Target, photosystem reaction center subunit H from an unclassified Bradyrhizobium: MVAVKSRAFCILREFEQAQAELIGKAVALSDGKAGTVERLHLDEFHGLRIELGGHEGRWPVSTIKFAQT

Starting nanobody, numbered sequentially along the chain: DVQLVESGGGSVQAGGSLRLSCAASGKNVRFYIAGWFRQAPGKEREGVAAGNWRTGTTYYADSVKGRFTVSLDNAENTVYLQMNSLKPEDTALYYCAAVIEFYDPSGDYYSQYYWGQGTQVTVSS

A model of the two together, with the target as the first chain:
């Protein structure tokens, strides 16, 4: 109940952080895919996902294994 | 390509009202999650009011509930914050923040986060 009351604020903060930290970065996913994070997507059921250059699809941020600084 | 333009801030006496606006520029864009944060000098930024505009569900900080109303005008692509019964402790820089959806004719879409420059609200006793 309390978590539902604050959900929109949490989504905004998480998206802000991911955008600042990930857009333009080279990453590798847990399945071995690698590429530059080009876009973010907010999935209505599964939350924040990324799109990688050179790959079709959207992957959860939690699958990022390694990110270049 | 998208900008959030905030307006409506200013100075008002305690008990007064102000209406903040946050207009999104751009074509084929919609607010998905959008709302308002505020930050007073020496304090952490806090959430004030926000909505999930796909579902119409709104959320408010306990300190503003019953006094503030967040709303969306889809035709104007603008999110509003109606602030009534203002108190000196509402004094802060108010920021509009949003996840904006971009649609194309094929039905694909993506999201980006945008943050306004802020508009000052000052409430004197």
């Amino acid at each position: 109940m309390v978590a539902v009351k604050s959900r929109a604020f949490c989504i905004l903060r998480e998206f802000e952080q991911a955008q600042a930290e990930l857009i333009g970065k080279a990453v590798a996913l847990s399945d071995g895919k690698a590429g530059t994070v080009e876009r973010l997507h907010l999935d209505e059921f599964h939350g924040l996902r990324i799109e990688l250059g050179g790959h079709e699809g959207r992957w959860p941020v939690s699958t990022i294994k390694f990110a270049q600084t | 390509d998208v900008q959030l333009v905030e307006s409506g801030g200013g100075s008002v006496q305690a008990g007064g009202s102000l209406r903040l606006s946050c207009a999104a520029s751009g074509k084929n864009v919609r607010f998905y999650i959008a709302g308002w944060f505020r930050q007073a000098p020496g304090k952490e930024r806090e959430g004030v009011a926000a909505g999930n505009w796909r579902t119409g569900t709104t959320y408010y900080a306990d300190s503003v509930k019953g006094r503030f109303t967040v709303s969306l005008d889809n035709a104007e692509n603008t999110v509003y914050l109606q602030m009534n019964s203002l108190k000196p402790e509402d004094t802060a820089l108010y920021y509009c923040a949003a996840v904006i959806e971009f649609y194309d004719p094929s039905g694909d879409y993506y999201s980006q986060y945008y943050w306004g420059q802020g508009t000052q609200v000052t409430v004197s006793s």

All structures were computed, and the effect of each substitution was inferred from those predictions rather than measured.

## Design 1: p.Tyr59His

Tyr59, in the binder's CDR2, lay against target Val4, Lys5 and Ala8. Following p.Tyr59His, the nanobody was predicted to bind about as strongly as before. Histidine only grazed target Arg7 and Phe9, which suggested that the tyrosine's packing contributed little. The starting sequence remained the baseline, the best design so far.

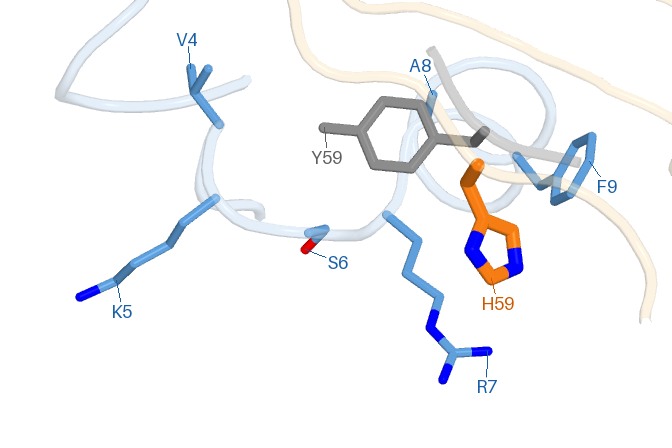
The p.Tyr59His substitution, with the old side chain in gray, the new one in orange and target residues Val4 to Phe9 in blue. These views use one predicted model apiece and draw its polar contacts as dashes; some don't hold up in repeat predictions, and the text doesn't count them.

## Design 2: p.Ser111Leu

Ser111 in CDR3 touched target Phe15, paired backbone to backbone with Leu40 and hydrogen-bonded to the backbone of Leu42. The p.Ser111Leu variant showed a large loss of predicted affinity and was set aside. No reliable complex emerged. Leucine's side chain cannot form hydrogen bonds and probably fitted poorly beside the polar backbone of the target strand.

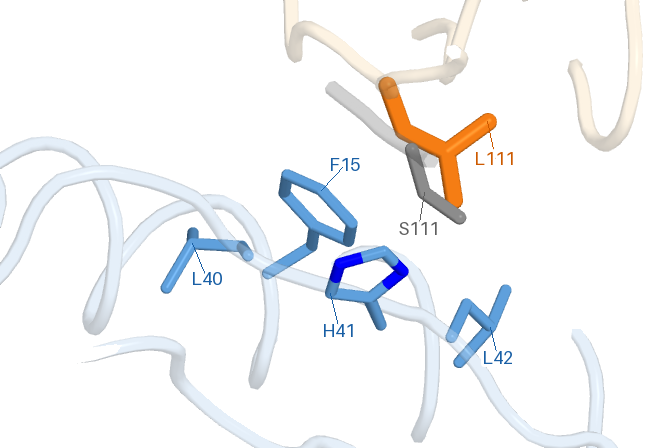
The p.Ser111Leu substitution beside target Phe15, Leu40, His41 and Leu42.

## Design 3: p.Tyr110Lys

Tyr110 in CDR3 rested on target Arg39. The computed effect of p.Tyr110Lys on binding was roughly neutral, and the baseline stood. Lysine met target His41 and formed a salt bridge with Glu51, but also approached the positive Arg39 and Arg58. Attraction and repulsion may have cancelled on this patch of mixed charge.

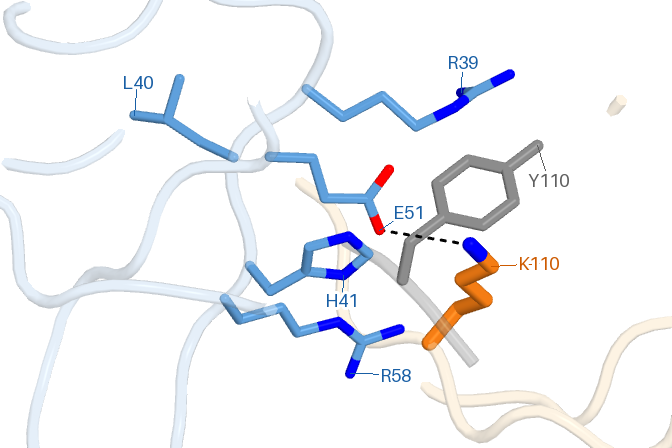
The p.Tyr110Lys substitution with target Arg39, His41, Glu51 and Arg58.

## Design 4: p.Ile33Leu and p.Tyr110Asn

Ile33 in CDR1 fitted against Ala8, Ile11 and Leu12 of the target helix, while binder Tyr110 covered target Arg39. Against the baseline, p.Ile33Leu with p.Tyr110Asn was predicted to make a poorer binder, and neither was kept. The binding geometry was too uncertain to explain the loss. Altered branching at the helix or removal of the aromatic ring could have been responsible.

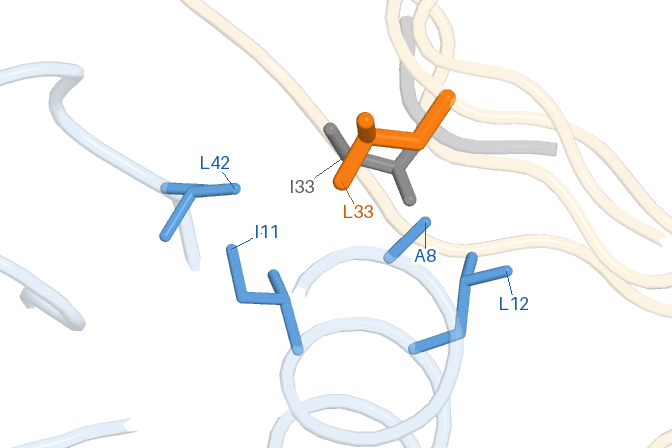
The p.Ile33Leu substitution with target Ala8, Ile11, Leu12 and Leu42.

## Design 5: p.Ser111Val and p.Tyr113Thr

In CDR3, Ser111 held the target strand, while Tyr113 lay across target Leu12, Phe15 and Glu16 and made a backbone hydrogen bond to Gln19. With p.Ser111Val and p.Tyr113Thr in place, the nanobody was expected to bind far worse, and the pair was dropped. It could not be placed reliably on the target. Losing either the serine hydroxyl or the broad ring was a plausible cause.

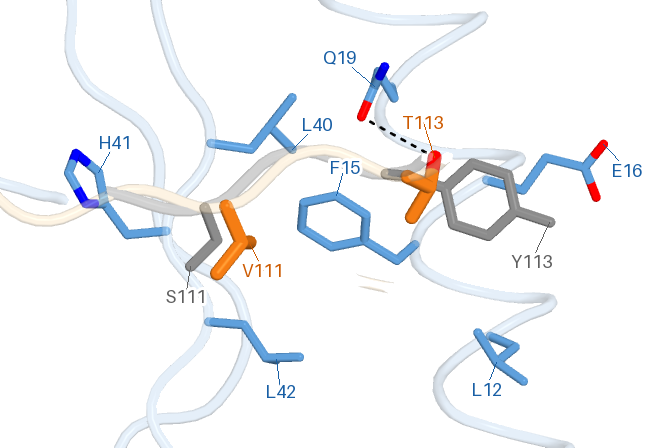
The p.Ser111Val and p.Tyr113Thr substitutions with target Leu12, Phe15, Glu16, Gln19, Leu40 and Leu42.

## Design 6: p.Tyr109Phe and p.Gln112Arg

Tyr109 in CDR3 leaned on target His41 and hydrogen-bonded through its backbone to Arg58; binder Gln112 only brushed target Phe15 and Gln19. Following p.Tyr109Phe and p.Gln112Arg, the nanobody was predicted to bind more strongly, and this design became the baseline. Both new residues repeated the old contacts, while some others disappeared, including the salt bridge from binder Arg54 to target Glu44. The contacts did not explain the gain, and neither substitution could be credited alone.

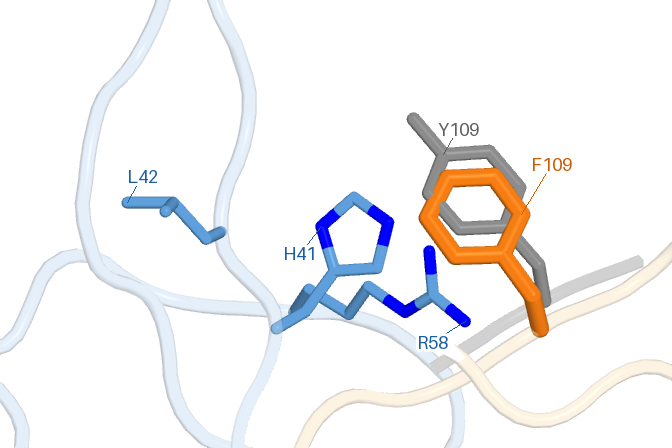
The p.Tyr109Phe substitution near target His41, Leu42 and Arg58.

## Design 7: p.Val99Phe and p.Tyr113Thr

Val99 and Tyr113 of CDR3 both touched target Phe15, with the tyrosine also spanning Leu12 and Glu16. The variant combining p.Val99Phe and p.Tyr113Thr suffered a large loss of predicted affinity and was discarded. It gave no dependable structure. Threonine at 113 had now appeared in two severe losses, although crowding by the new phenylalanine could also have contributed here.

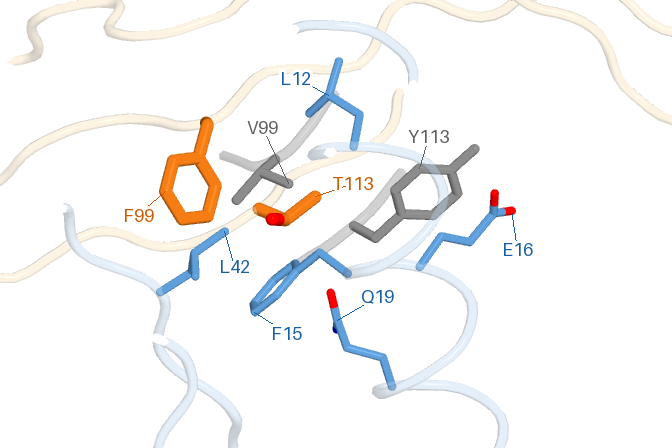
The p.Val99Phe and p.Tyr113Thr substitutions with target Leu12, Phe15, Glu16, Gln19 and Leu42.

## Design 8: p.Phe109Ser

The binder's Phe109 contacted target His41, and its backbone bonded to Arg58. Judged against the baseline, the computed effect of p.Phe109Ser was an improvement, and it was carried forward. Serine gave up the packing but kept the backbone bond, and binder Asp108 gained a salt bridge to target Arg39. The ring appeared dispensable, and a smaller residue may have let the loop settle more favorably.

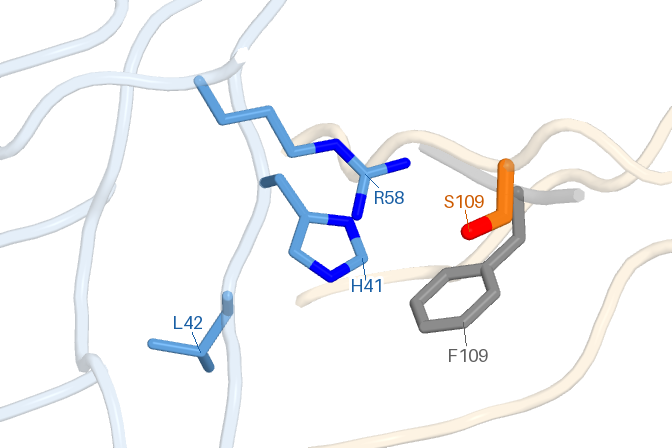
The p.Phe109Ser substitution near target His41, Leu42 and Arg58.

## Design 9: p.Asn52Lys and p.Tyr59Phe

In the baseline's CDR2, Asn52 hydrogen-bonded to target Glu44, and Tyr59 lay on target Ser6 and Ala8. Together, p.Asn52Lys and p.Tyr59Phe were predicted to leave a poorer binder and were not retained. Lysine formed no salt bridge to Glu44 and merely skimmed target Ile11, while phenylalanine kept the Ala8 contact. Hydrogen bonds from binder Tyr32 to target Glu44 and from binder Ser111 to target Leu42 also vanished, so disturbed polar pairing was a likely cost.

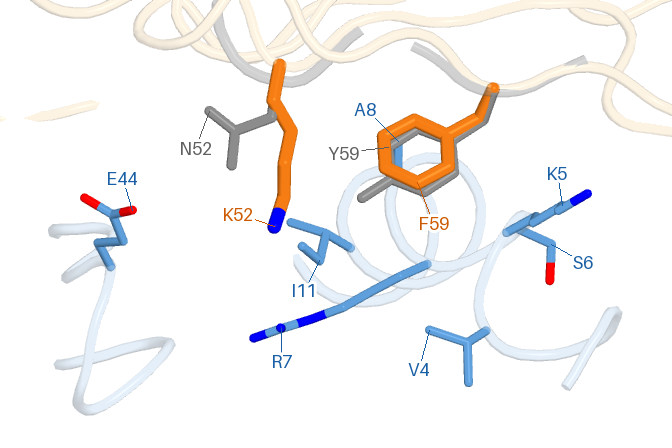
The p.Asn52Lys and p.Tyr59Phe substitutions with target Ser6, Ala8, Ile11 and Glu44.

## Design 10: p.Tyr113Phe

Binder Tyr113 still covered target Leu12, Phe15 and Glu16, with its backbone bonded to Gln19. With p.Tyr113Phe in place, the nanobody was expected to bind better, and it became the baseline. Phenylalanine preserved all these contacts. Elsewhere, binder Phe37 regained packing against target Arg13, and binder Ser109 and Trp115 gained hydrogen bonds to target His41 and Glu16, respectively. This largely nonpolar patch of helix seemed to suit the ring better without its hydroxyl.

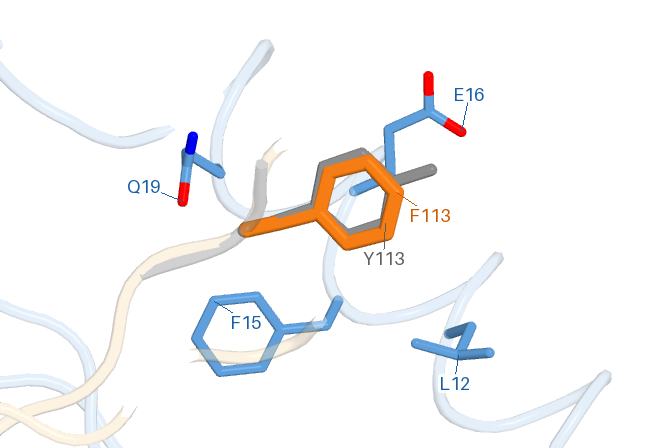
The p.Tyr113Phe substitution against target Leu12, Phe15, Glu16 and Gln19.

## Design 11: p.Thr55Gly, p.Tyr110Asn and p.Arg112Gly

Thr55 in CDR2 touched target Glu44; in CDR3, Tyr110 rested on target Arg39 and Arg112 brushed target Phe15 and Gln19. The variant carrying p.Thr55Gly, p.Tyr110Asn and p.Arg112Gly showed a large predicted loss of affinity and was rejected. Positions 110 and 112 kept similar contacts, but Gly55 made no lasting ones, and binder Tyr32 lost its hold on target Asp43 and Glu44. The glycines may also have loosened their loops, though the three effects could not be separated.

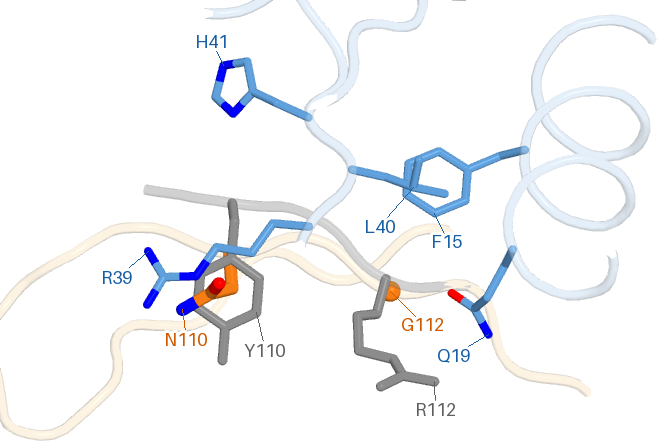
The p.Tyr110Asn and p.Arg112Gly substitutions with target Phe15, Gln19 and Arg39 to His41.

## Design 12: p.Asp108Arg

Asp108 in CDR3 formed a salt bridge with target Arg58. The modelled effect of the charge reversal p.Asp108Arg was about neutral, leaving the baseline in place. Arginine paired with target Glu51 instead, while lying close to Arg39 and Arg58. As with lysine at binder position 110, the new attraction probably offset the repulsion.

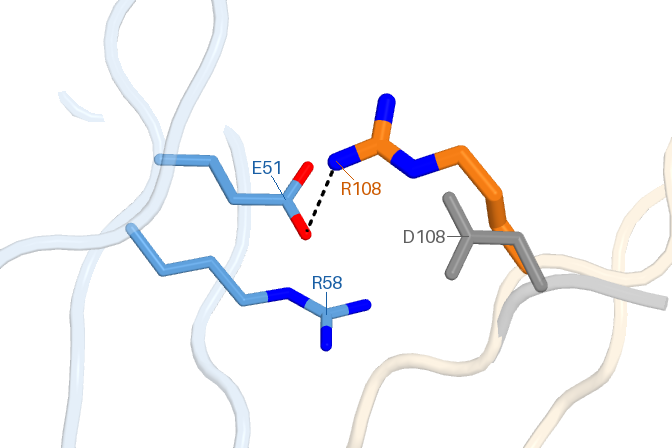
The p.Asp108Arg substitution with target Glu51 and Arg58.

## Design 13: p.Tyr110Ser and p.Phe113Arg

Binder Tyr110 lay on target Arg39, and binder Phe113 on target Leu12, Phe15 and Glu16. Against the baseline, p.Tyr110Ser with p.Phe113Arg was predicted to yield a far poorer binder, and both were abandoned. No trustworthy arrangement of the chains was found. A charged side chain probably suited the nonpolar helix patch badly, but the loss of Tyr110 may have mattered too.

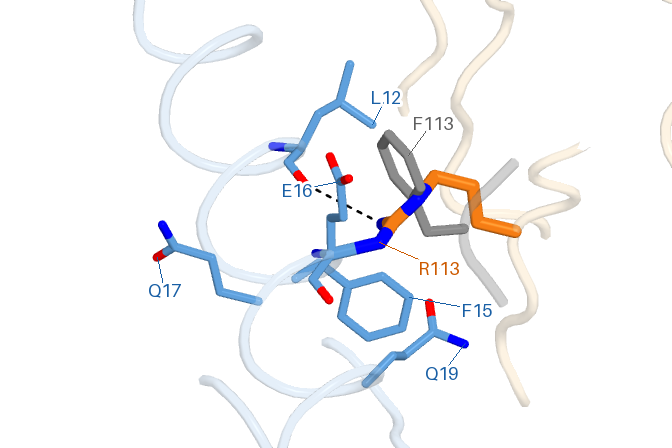
The p.Phe113Arg substitution beside target Leu12, Phe15, Glu16 and Gln19.

## Design 14: p.Val99Ile, p.Asp108Gln and p.Ser111Asp

Within CDR3, Val99 touched target Phe15 and Leu42, Asp108 paired with target Arg58, and Ser111 bonded to the target backbone at Leu40 and Leu42. With p.Val99Ile, p.Asp108Gln and p.Ser111Asp in place, the nanobody was expected to bind better, and all three entered the baseline.

Isoleucine lay against target Leu12 and Phe15. Glutamine hydrogen-bonded to target Arg39 and rested on Arg58, and aspartate preserved the serine's contacts. Binder Asp104 gained a salt bridge to target Arg39, while binder Tyr32 exchanged its bonding to target Glu44 for the Leu42 backbone. Fuller helix packing and rearranged polar contacts may both have helped. Since aspartate is near leucine in size, polarity seemed to matter more than bulk alone at position 111.

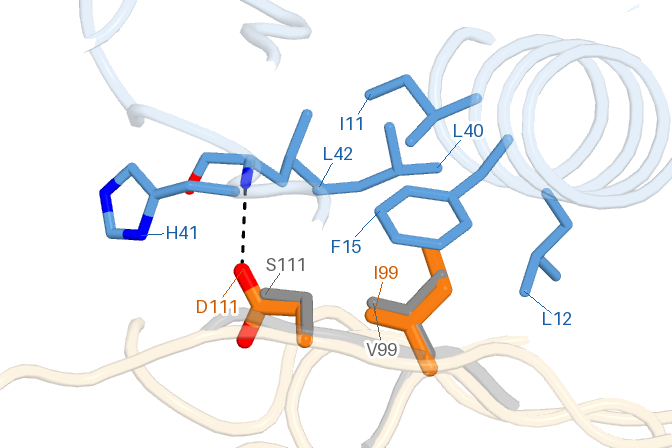
The p.Val99Ile and p.Ser111Asp substitutions with target Leu12, Phe15, Leu40 and Leu42.

## Design 15: p.Tyr32Ile, p.Thr57Arg and p.Gln108Arg

Tyr32 in CDR1 held target Leu42, Thr57 in CDR2 had no persistent partner, and Gln108 in CDR3 engaged target Arg39 and Arg58. Following p.Tyr32Ile, p.Thr57Arg and p.Gln108Arg, predicted binding was about as strong as before, so the baseline stood. Isoleucine scarcely reached Leu42, Arg57 found no steady partner, and Arg108 sat near the like charge of target Arg39. New packing by binder Asp104 on target Arg39 and binder Asp111 on target His41 may have compensated.

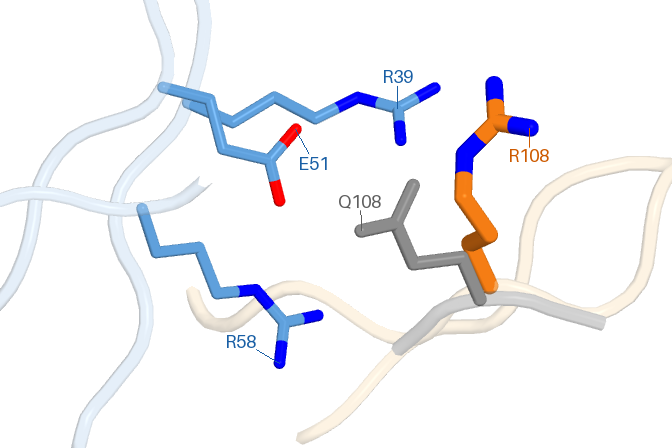
The p.Gln108Arg substitution with target Arg39, Glu51 and Arg58.

## Design 16: p.Ile33Met, p.Tyr59His and p.Ile99Arg

Binder Ile33 touched target Ala8, Ile11 and Leu12, binder Tyr59 touched target Ser6 and Ala8, and binder Ile99 touched target Leu12 and Phe15. The variant with p.Ile33Met, p.Tyr59His and p.Ile99Arg lost predicted affinity and was not adopted. Methionine and arginine kept their predecessors' packing, and histidine retained only Ala8. Arginine also bonded to the backbone of target Leu42, from which binder Tyr32 disengaged. That exchange, or the cost of placing a charge among nonpolar residues, may have contributed to the loss.

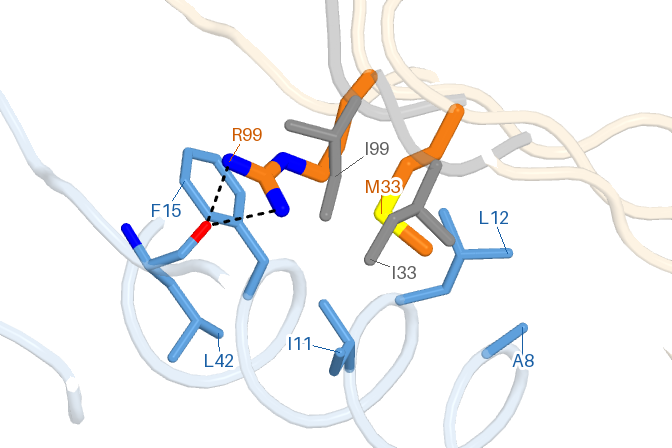
The p.Ile33Met and p.Ile99Arg substitutions with target Ala8, Ile11, Leu12, Phe15 and Leu42.

## The resulting binder

Design 14 was the best overall and was predicted to bind far better than the starting nanobody. It carried p.Val99Ile, p.Asp108Gln, p.Tyr109Ser, p.Ser111Asp, p.Gln112Arg and p.Tyr113Phe, all in CDR3.

Final sequence: DVQLVESGGGSVQAGGSLRLSCAASGKNVRFYIAGWFRQAPGKEREGVAAGNWRTGTTYYADSVKGRFTVSLDNAENTVYLQMNSLKPEDTALYYCAAIIEFYDPSGQSYDRFYWGQGTQVTVSS

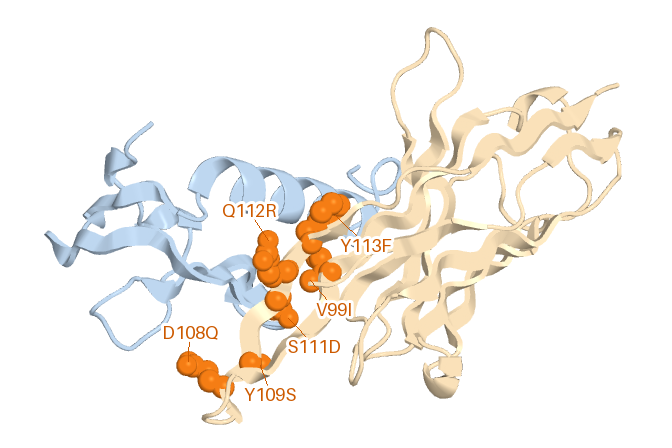
The whole final complex, with the target in pale blue, the binder in pale orange and the side chains that differ from the start as orange spheres.

The predictions favored nonpolar cover for the target helix from Ala8 to Phe15, supplied chiefly by binder Ile33, Phe37, Ile99 and Phe113. Phenylalanine was preferred to tyrosine at 113. Along the target strand at Leu40 and Leu42, they favored backbone pairing and a short, hydrogen-bonding side chain, serine or aspartate, at binder position 111. Serine served better than phenylalanine at 109, where the backbone made the lasting contact.

Near target Arg39, Glu51 and Arg58, binder positions 108 and 110 tolerated a positive charge without benefiting from it. The clearest substitution to avoid was leucine at 111. Removing the ring at 113, placing phenylalanine or arginine at 99, putting asparagine or serine at 110, and introducing loop glycines also accompanied predicted losses, although each was seen only alongside other substitutions.